# Nanobody swaps against a bacterial PqqD family protein

Target, a bacterial PqqD family protein: MEFKKNVQVRKEKFGTVIFETLKEKVFVTNETGAEIIERLKEKKTPDVIVNELASLYGASKEAIANDVNCFIENMIDQEVLAR

Starting nanobody, numbered sequentially along the chain: QVQLQESGGGLVQAGGSLRLSCAASERSISKIDMGWFRQGPGKEREFAAAINGRNDRTYYADSVKGRFTISRDNDKNTVYLQMNSLKPDDTAVYYCAADDKDRKKSSGNVIALNYWGQGTQVTVSS

Co-folded model of the target and the binder:
């Protein structure tokens, strides 16, 4: 799973801003979205991301998995990520 | 498809205030994510503020947090950017942006902004 080449990612204190330059789309994430993006840039799998964020937030893996999977599906639908 | 028209730009002294308006048409802004971006002279376009259409959660760039407030008025189909304590560095063209798709695969951790207005100039003099 990789970012498309037309995508620029800028980390901020509140989260992340993602700019897709071909269709001029912009995405704004909260801190959880930024943590997912950071781990995707490191080429981590969704399962690894879920385990790390569940530990980081002290939250159930089920709740984190829902957040991670919904985020990834949205980003694929928006053509920010490629499967 | 939503259509966006910004207004309220102009010349203002440092320390002053302006309120930008973004009037939407062709679609209600209810449940639509919206935001403001800006591009200063010789700079890249940068994020300023956004509001999630479903839960009204707001997001601000660090450079404007505490000084700018995004809000919306569904009855007037309009989004506002209240800009206080303006600085010369706030000089830019300000763009309103919106997502006008009802996405079934939404995420509470990201908002998307796919449609843009034409922009309104804000100039802050010292």
């Amino acid at each position: 799973m990789e970012f498309k080449k037309n995508v620029q990612v800028r980390k901020e204190k509140f989260g992340t801003v993602i700019f897709e330059t071909l269709k001029e789309k912009v995405f704004v994430t909260n801190e959880t979205g930024a943590e997912i993006i950071e781990r995707l840039k490191e080429k981590k799998t969704p399962d690894v991301i879920v385990n790390e964020l569940a530990s980081l937030y002290g939250a159930s893996k089920e709740a984190i998995a829902n957040d991670v999977n919904c985020f990834i599906e949205n980003m694929i639908d928006q053509e920010v990520l490629a499967r | 498809q939503v259509q966006l028209q910004e207004s309220g730009g102009g010349l203002v002294q440092a320390g002053g205030s302006l309120r930008l308006s973004c009037a939407a048409s062709e679609r209600s802004i209810s449940k639509i994510d919206m935001g403001w971006f800006r591009q200063g002279p010789g700079k890249e376009r940068e994020f300023a503020a956004a509001i999630n259409g479903r839960n009204d959660r707001t997001y601000y760039a660090d450079s404007v947090k505490g000084r700018f407030t995004i809000s919306r008025d569904n009855d007037k189909n309009t989004v506002y950017l209240q800009m206080n304590s303006l600085k010369p560095d706030d000089t830019a063209v300000y763009y309103c942006a919106a997502d006008d798709k009802d996405r079934k695969k939404s995420s509470g951790n990201v908002i998307a902004l796919n449609y843009w207005g034409q922009g309104t100039q804000v100039t802050v003099s010292s």

All structures and binding effects described here are computed predictions, and none is an experimental result.

## Step 1: Y59D/R103M/I111R

With Y59D in CDR2 and R103M/I111R in CDR3, predicted binding is essentially unchanged. Binder position 59 trades contact with target N30 for target F14. M103 removes a positive charge near target K25 and gives up a hydrogen bond to Q78, lying instead against the target's F27, N74 and Q78. R111 keeps the backbone hydrogen bond to target V28 but loses isoleucine's packing there. Gains and losses may cancel, and the starting design remains the incumbent.

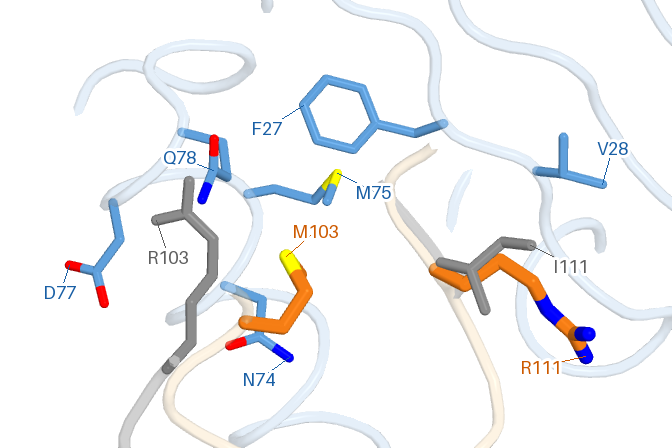
R103M and I111R near target F27, V28, N74 and Q78, with old side chains in gray, new ones in orange and target residues in blue. These views use one predicted model apiece and draw its polar contacts as dashes; the description keeps to bonds found in a majority of the models.

## Step 2: A112V

A112V, in CDR3, increases predicted affinity. Alanine and valine both rest on target F27, but valine offers the ring more nonpolar surface, and its branched shape suits an extended backbone. Either could explain the gain. Elsewhere, binder Y59 picks up target F14, while binder R103 loses both its hold on target Q78 and its unfavorable proximity to K25. The A112V design becomes the incumbent.

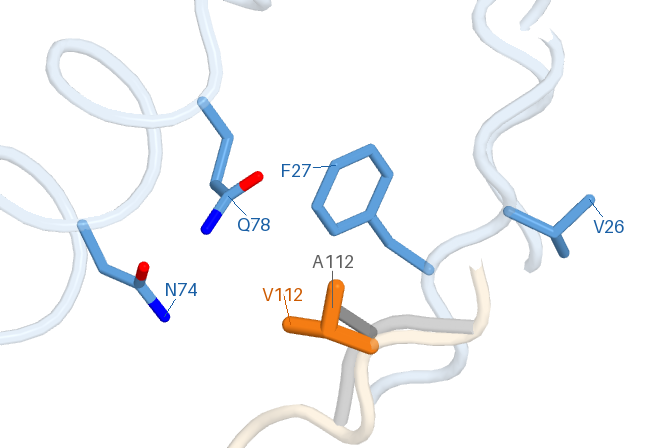
A112V with target V26, F27, N74 and Q78.

## Step 3: L113P

Predicted binding is much weaker with the CDR3 swap L113P. The backbone of L113 hydrogen-bonds to the backbone of V26, in a target strand, whereas P113 hardly reaches that residue. Proline has no amide hydrogen to donate and restricts the chain, so it probably disrupts this pairing. Binder E44 also loses its salt bridge to target R10. The incumbent keeps leucine.

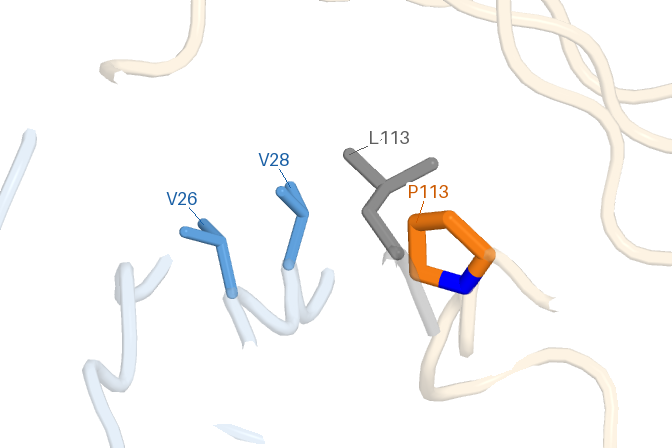
L113P beside target V26 and V28.

## Step 4: V110Y

V110Y, also in CDR3, leaves predicted affinity about where it was. V110 sits against the target's F27, T29, F71 and M75, a largely nonpolar patch where strand meets helix. Tyrosine keeps all of these and adds packing and a hydrogen bond with target N74. The site evidently has room for a ring, but the extra contacts bring no clear benefit, and valine stays.

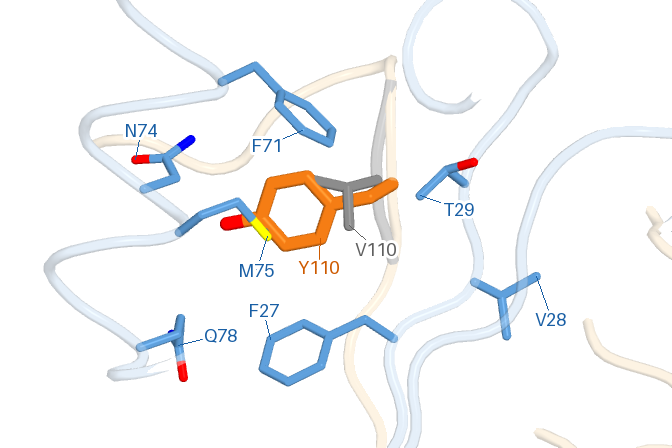
V110Y among target F27, T29, F71, N74 and M75.

## Step 5: L113I

L113I is expected to hurt considerably. Isoleucine preserves the backbone hydrogen bond to target V26 and even packs against that residue, so the contacts do not explain the loss. One possibility is that branching next to the backbone fits poorly where leucine supports the loop's shape. The swap is dropped.

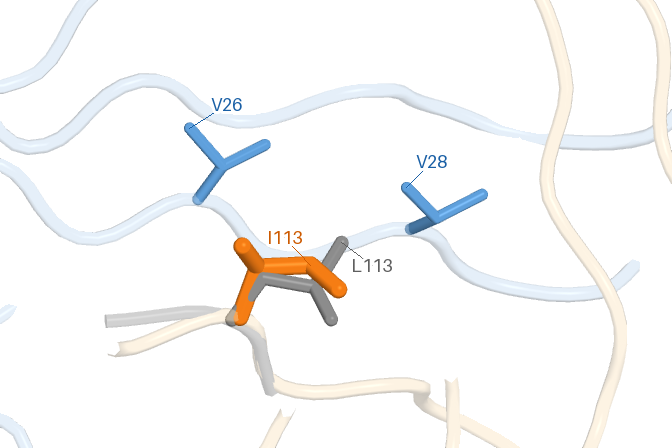
L113I next to target V26 and V28.

## Step 6: I111A

Predicted affinity decreases sharply with I111A. In the incumbent, this CDR3 residue engages target V28 through a backbone hydrogen bond, which alanine retains. No lost target contact accounts for the result. A methyl group may be too small to support the surrounding binder, and alanine favors an extended strand less than isoleucine does. The incumbent stands.

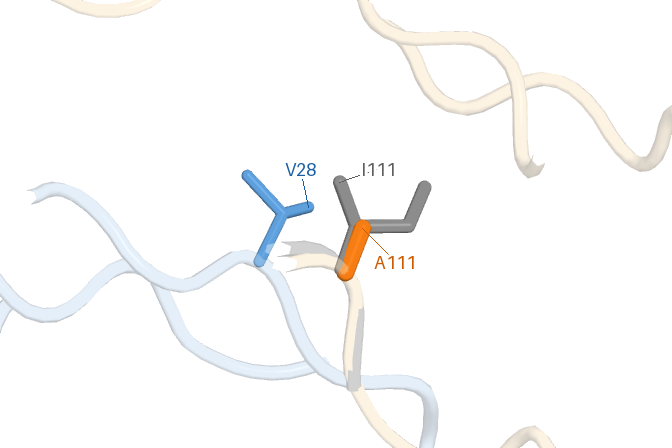
I111A and target V28.

## Step 7: I111Y

I111Y makes predicted binding weaker. Tyrosine keeps the backbone bond to target V28 and adds packing on it, but binder Y59 loses contact with target V28 and N30. The salt bridge to target R10 also passes from binder E44 to E46. These shifts suggest that the ring crowds its neighbors, and it is not carried forward.

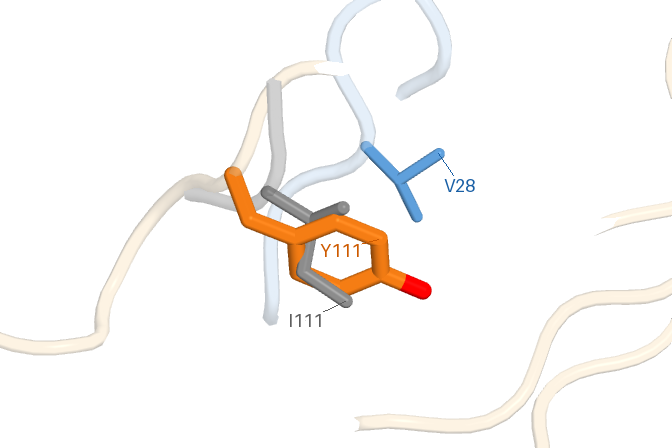
I111Y alongside target V28.

## Step 8: V110I

The swap V110I is expected to hurt. Isoleucine still touches the target's F27, T29 and F71 but, despite being larger than valine, no longer reaches M75. Since tyrosine is tolerated here, size alone is an unlikely cause, and the shape of the side chain may matter more. V110 remains in the incumbent.

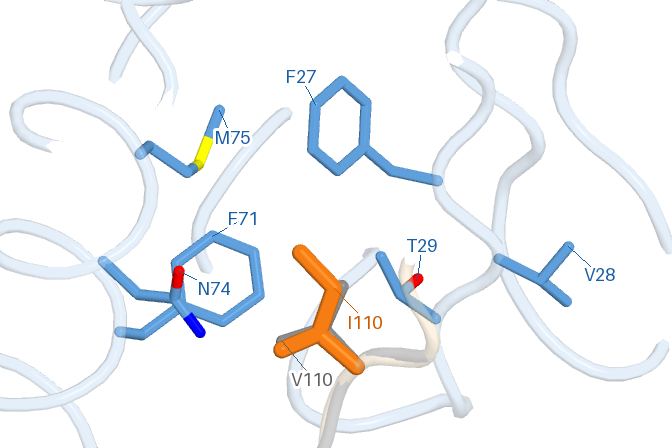
V110I with target F27, T29, F71 and M75.

## Step 9: L113W

With L113W, predicted affinity decreases greatly. Leucine makes a backbone bond to target V26, but the tryptophan variant cannot be placed reliably on the target, so its contacts cannot be interpreted. The indole may be too bulky for a position that also rejects a change as modest as isoleucine. Leucine is retained.

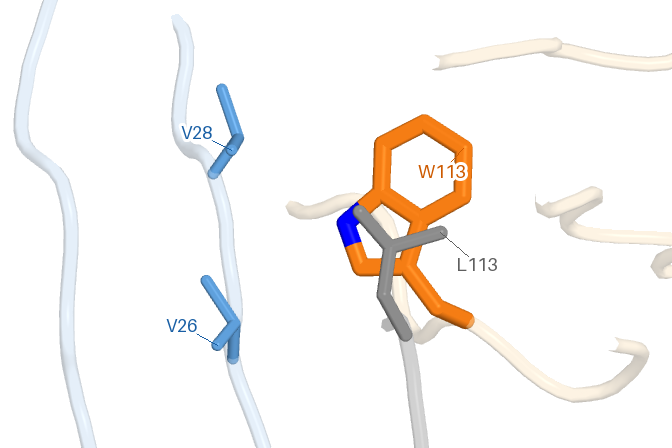
L113W near target V26 and V28.

## Step 10: I111Q

I111Q has little effect on predicted binding. Glutamine makes the same backbone hydrogen bond to target V28 as isoleucine. Taken with the alanine and tyrosine results, this suggests that binder position 111 needs some bulk, short of an aromatic ring, and need not be strictly hydrophobic. The incumbent is unchanged.

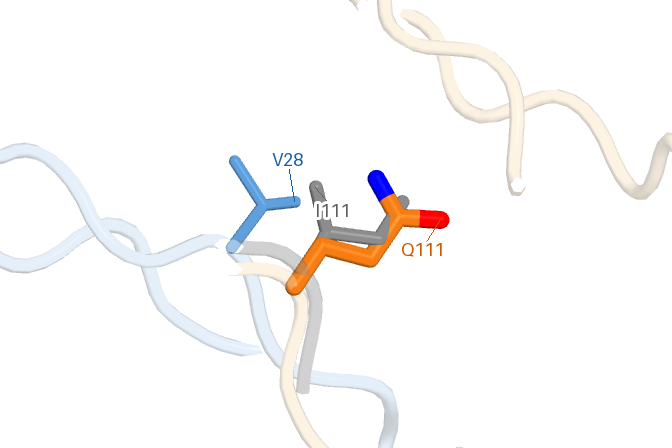
I111Q opposite target V28.

## Step 11: V112F

Predicted binding is weaker with V112F. Valine packs only on target F27, while phenylalanine extends to N74 and Q78 on the target helix. Binder S107 also gains contact with target F71 and a hydrogen bond to N74. The added contacts do not explain a loss, though a rigid ring might sit awkwardly against those polar helix residues. The swap is discarded.

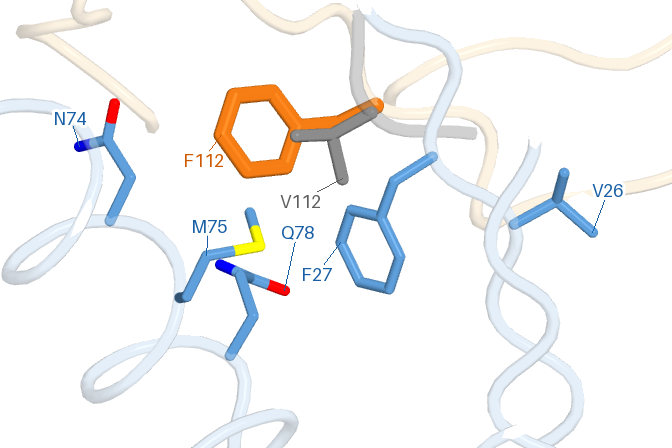
V112F among target F27, N74 and Q78.

## Step 12: V112M

V112M is expected neither to help nor to hurt appreciably. Like phenylalanine, methionine keeps target F27 and reaches N74 and Q78, with the same gains at binder S107. Its flexibility may let it settle where the ring cannot. Reaching the helix from this position offers no evident advantage, so the incumbent keeps valine.

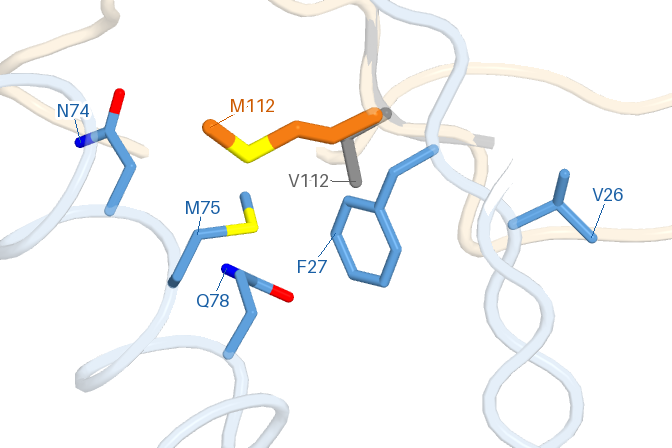
V112M with target F27, N74 and Q78.

## Step 13: L113R

L113R leaves predicted binding far weaker. In place of leucine's defined backbone pairing with target V26, the model finds no trustworthy arrangement of the complex. A long, charged side chain may be a poor substitute in a nonpolar setting, but proline, isoleucine and tryptophan also fare badly, which points to a need for leucine's particular shape. The incumbent stays.

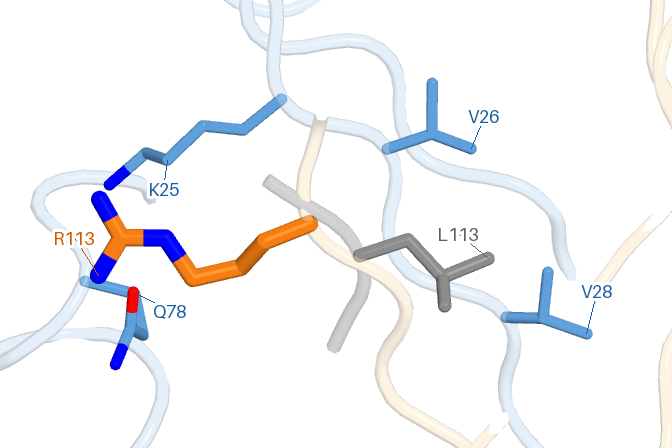
L113R near target K25, V26, V28 and Q78.

## Step 14: V110A/I111V/N114V

Together, the CDR3 swaps V110A/I111V/N114V decrease predicted affinity. A110 holds on to target T29 and F71 but loses F27 and M75. V111 keeps the backbone bond to target V28 and adds packing there, and V114 lies against target K25 as asparagine does. Binder R103 regains its hydrogen bond to target Q78. Thinner coverage at position 110 is a plausible cause, though no swap is isolated. This combination is not kept.

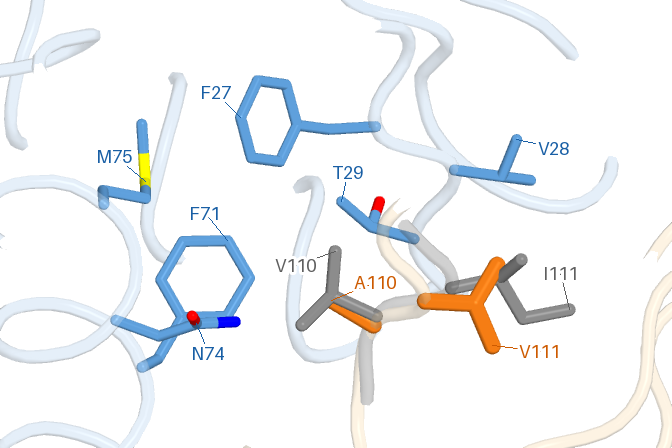
V110A and I111V with target F27, V28, T29, F71 and M75.

## Step 15: G108S

G108S, in CDR3, is expected to help. Glycine only grazes target N30, and serine brushes both N30 and D67 without forming a steady contact. The interface therefore says little about the gain. Serine allows fewer backbone conformations than glycine and might steady the loop in its bound shape. This design, carrying G108S/A112V, becomes the incumbent.

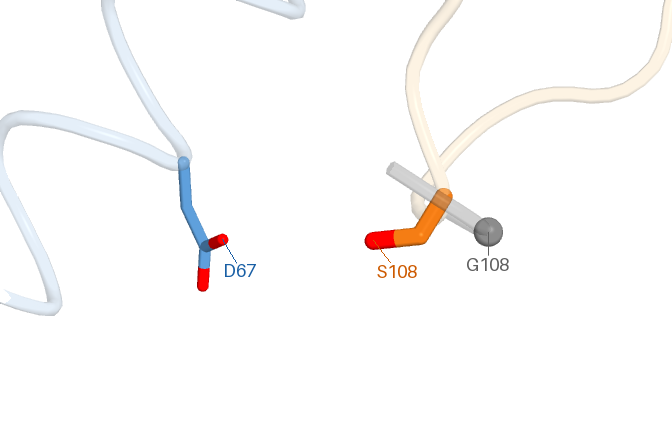
G108S near target D67.

## Step 16: R103L/N109I/I111V

Predicted binding is stronger with R103L/N109I/I111V, all in CDR3. R103 only skims target Q78 in the incumbent, and L103 has no consistent target partner. I109 keeps the backbone bond to target N30 and the packing on N30 and F71. It gives up asparagine's additional hydrogen bond to N30 and its contact with target T32, while gaining D67. V111, like isoleucine in the incumbent, both bonds to target V28 and packs on it.

Elsewhere, binder R57 forms a salt bridge with target E31, and binder L113 packs on target V26. Binder V110 loses target F71 and M75, and binder S107 loses target C70. A nonpolar side chain at 109 may suit the F71 ring, but the credit cannot be divided among the swaps. All three enter the incumbent.

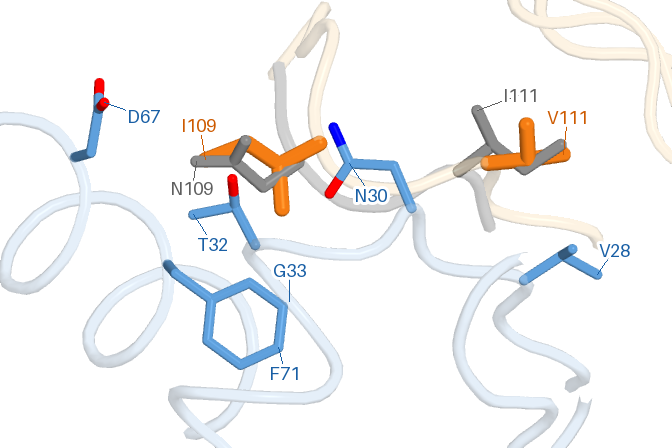
N109I and I111V with target V28, N30, T32, D67 and F71.

## The resulting design

The best design overall carries R103L/G108S/N109I/I111V/A112V. Its predicted binding is much stronger than that of the starting nanobody, and its interface is modelled with confidence.

Final sequence: QVQLQESGGGLVQAGGSLRLSCAASERSISKIDMGWFRQGPGKEREFAAAINGRNDRTYYADSVKGRFTISRDNDKNTVYLQMNSLKPDDTAVYYCAADDKDLKKSSSIVVVLNYWGQGTQVTVSS

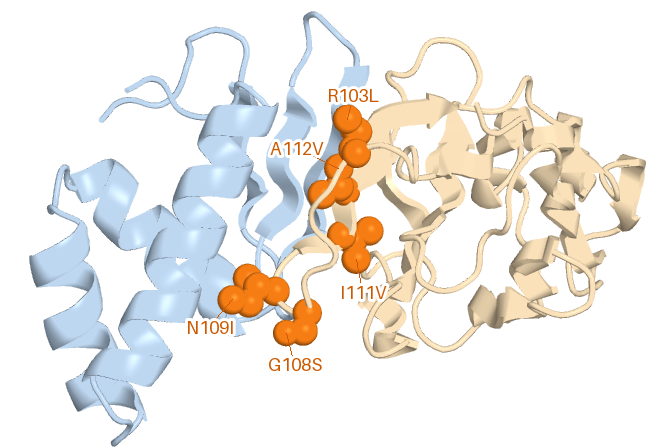
The whole final complex, with the target in pale blue, the binder in pale orange and side chains that differ from the start as orange spheres.

## What this target wants from a binder

The predictions favor an extended CDR3 running along the target strand, with backbone hydrogen bonds from binder 109, 111 and 113 to target N30, V28 and V26. Around this core, binder F37 and W116 cover target V26, while binder F47 and Y59 cover target F14 and V28. Salt bridges join binder R57, D62 and K104 to target E31, K13 and D77, respectively, although their value is not tested separately.

Side chains along the paired stretch are best kept moderate in size and mostly nonpolar. Position 113 is the most demanding, with leucine far ahead of every alternative tried. At 112, valine on target F27 is preferred to alanine, and methionine does about as well. At 110, valine or tyrosine suits the patch around target F27 and T29. Position 111 accepts isoleucine or glutamine. Valine there, isoleucine at 109 and leucine at 103 are favored only as a group. Serine is preferred to glycine at 108.

The predictions argue against replacing L113, against alanine or tyrosine at 111, against isoleucine at 110 and against phenylalanine at 112. Larger side chains that add target contacts often bring no predicted gain, so the models favor preserving the backbone pairing and choosing side chains for their fit around it.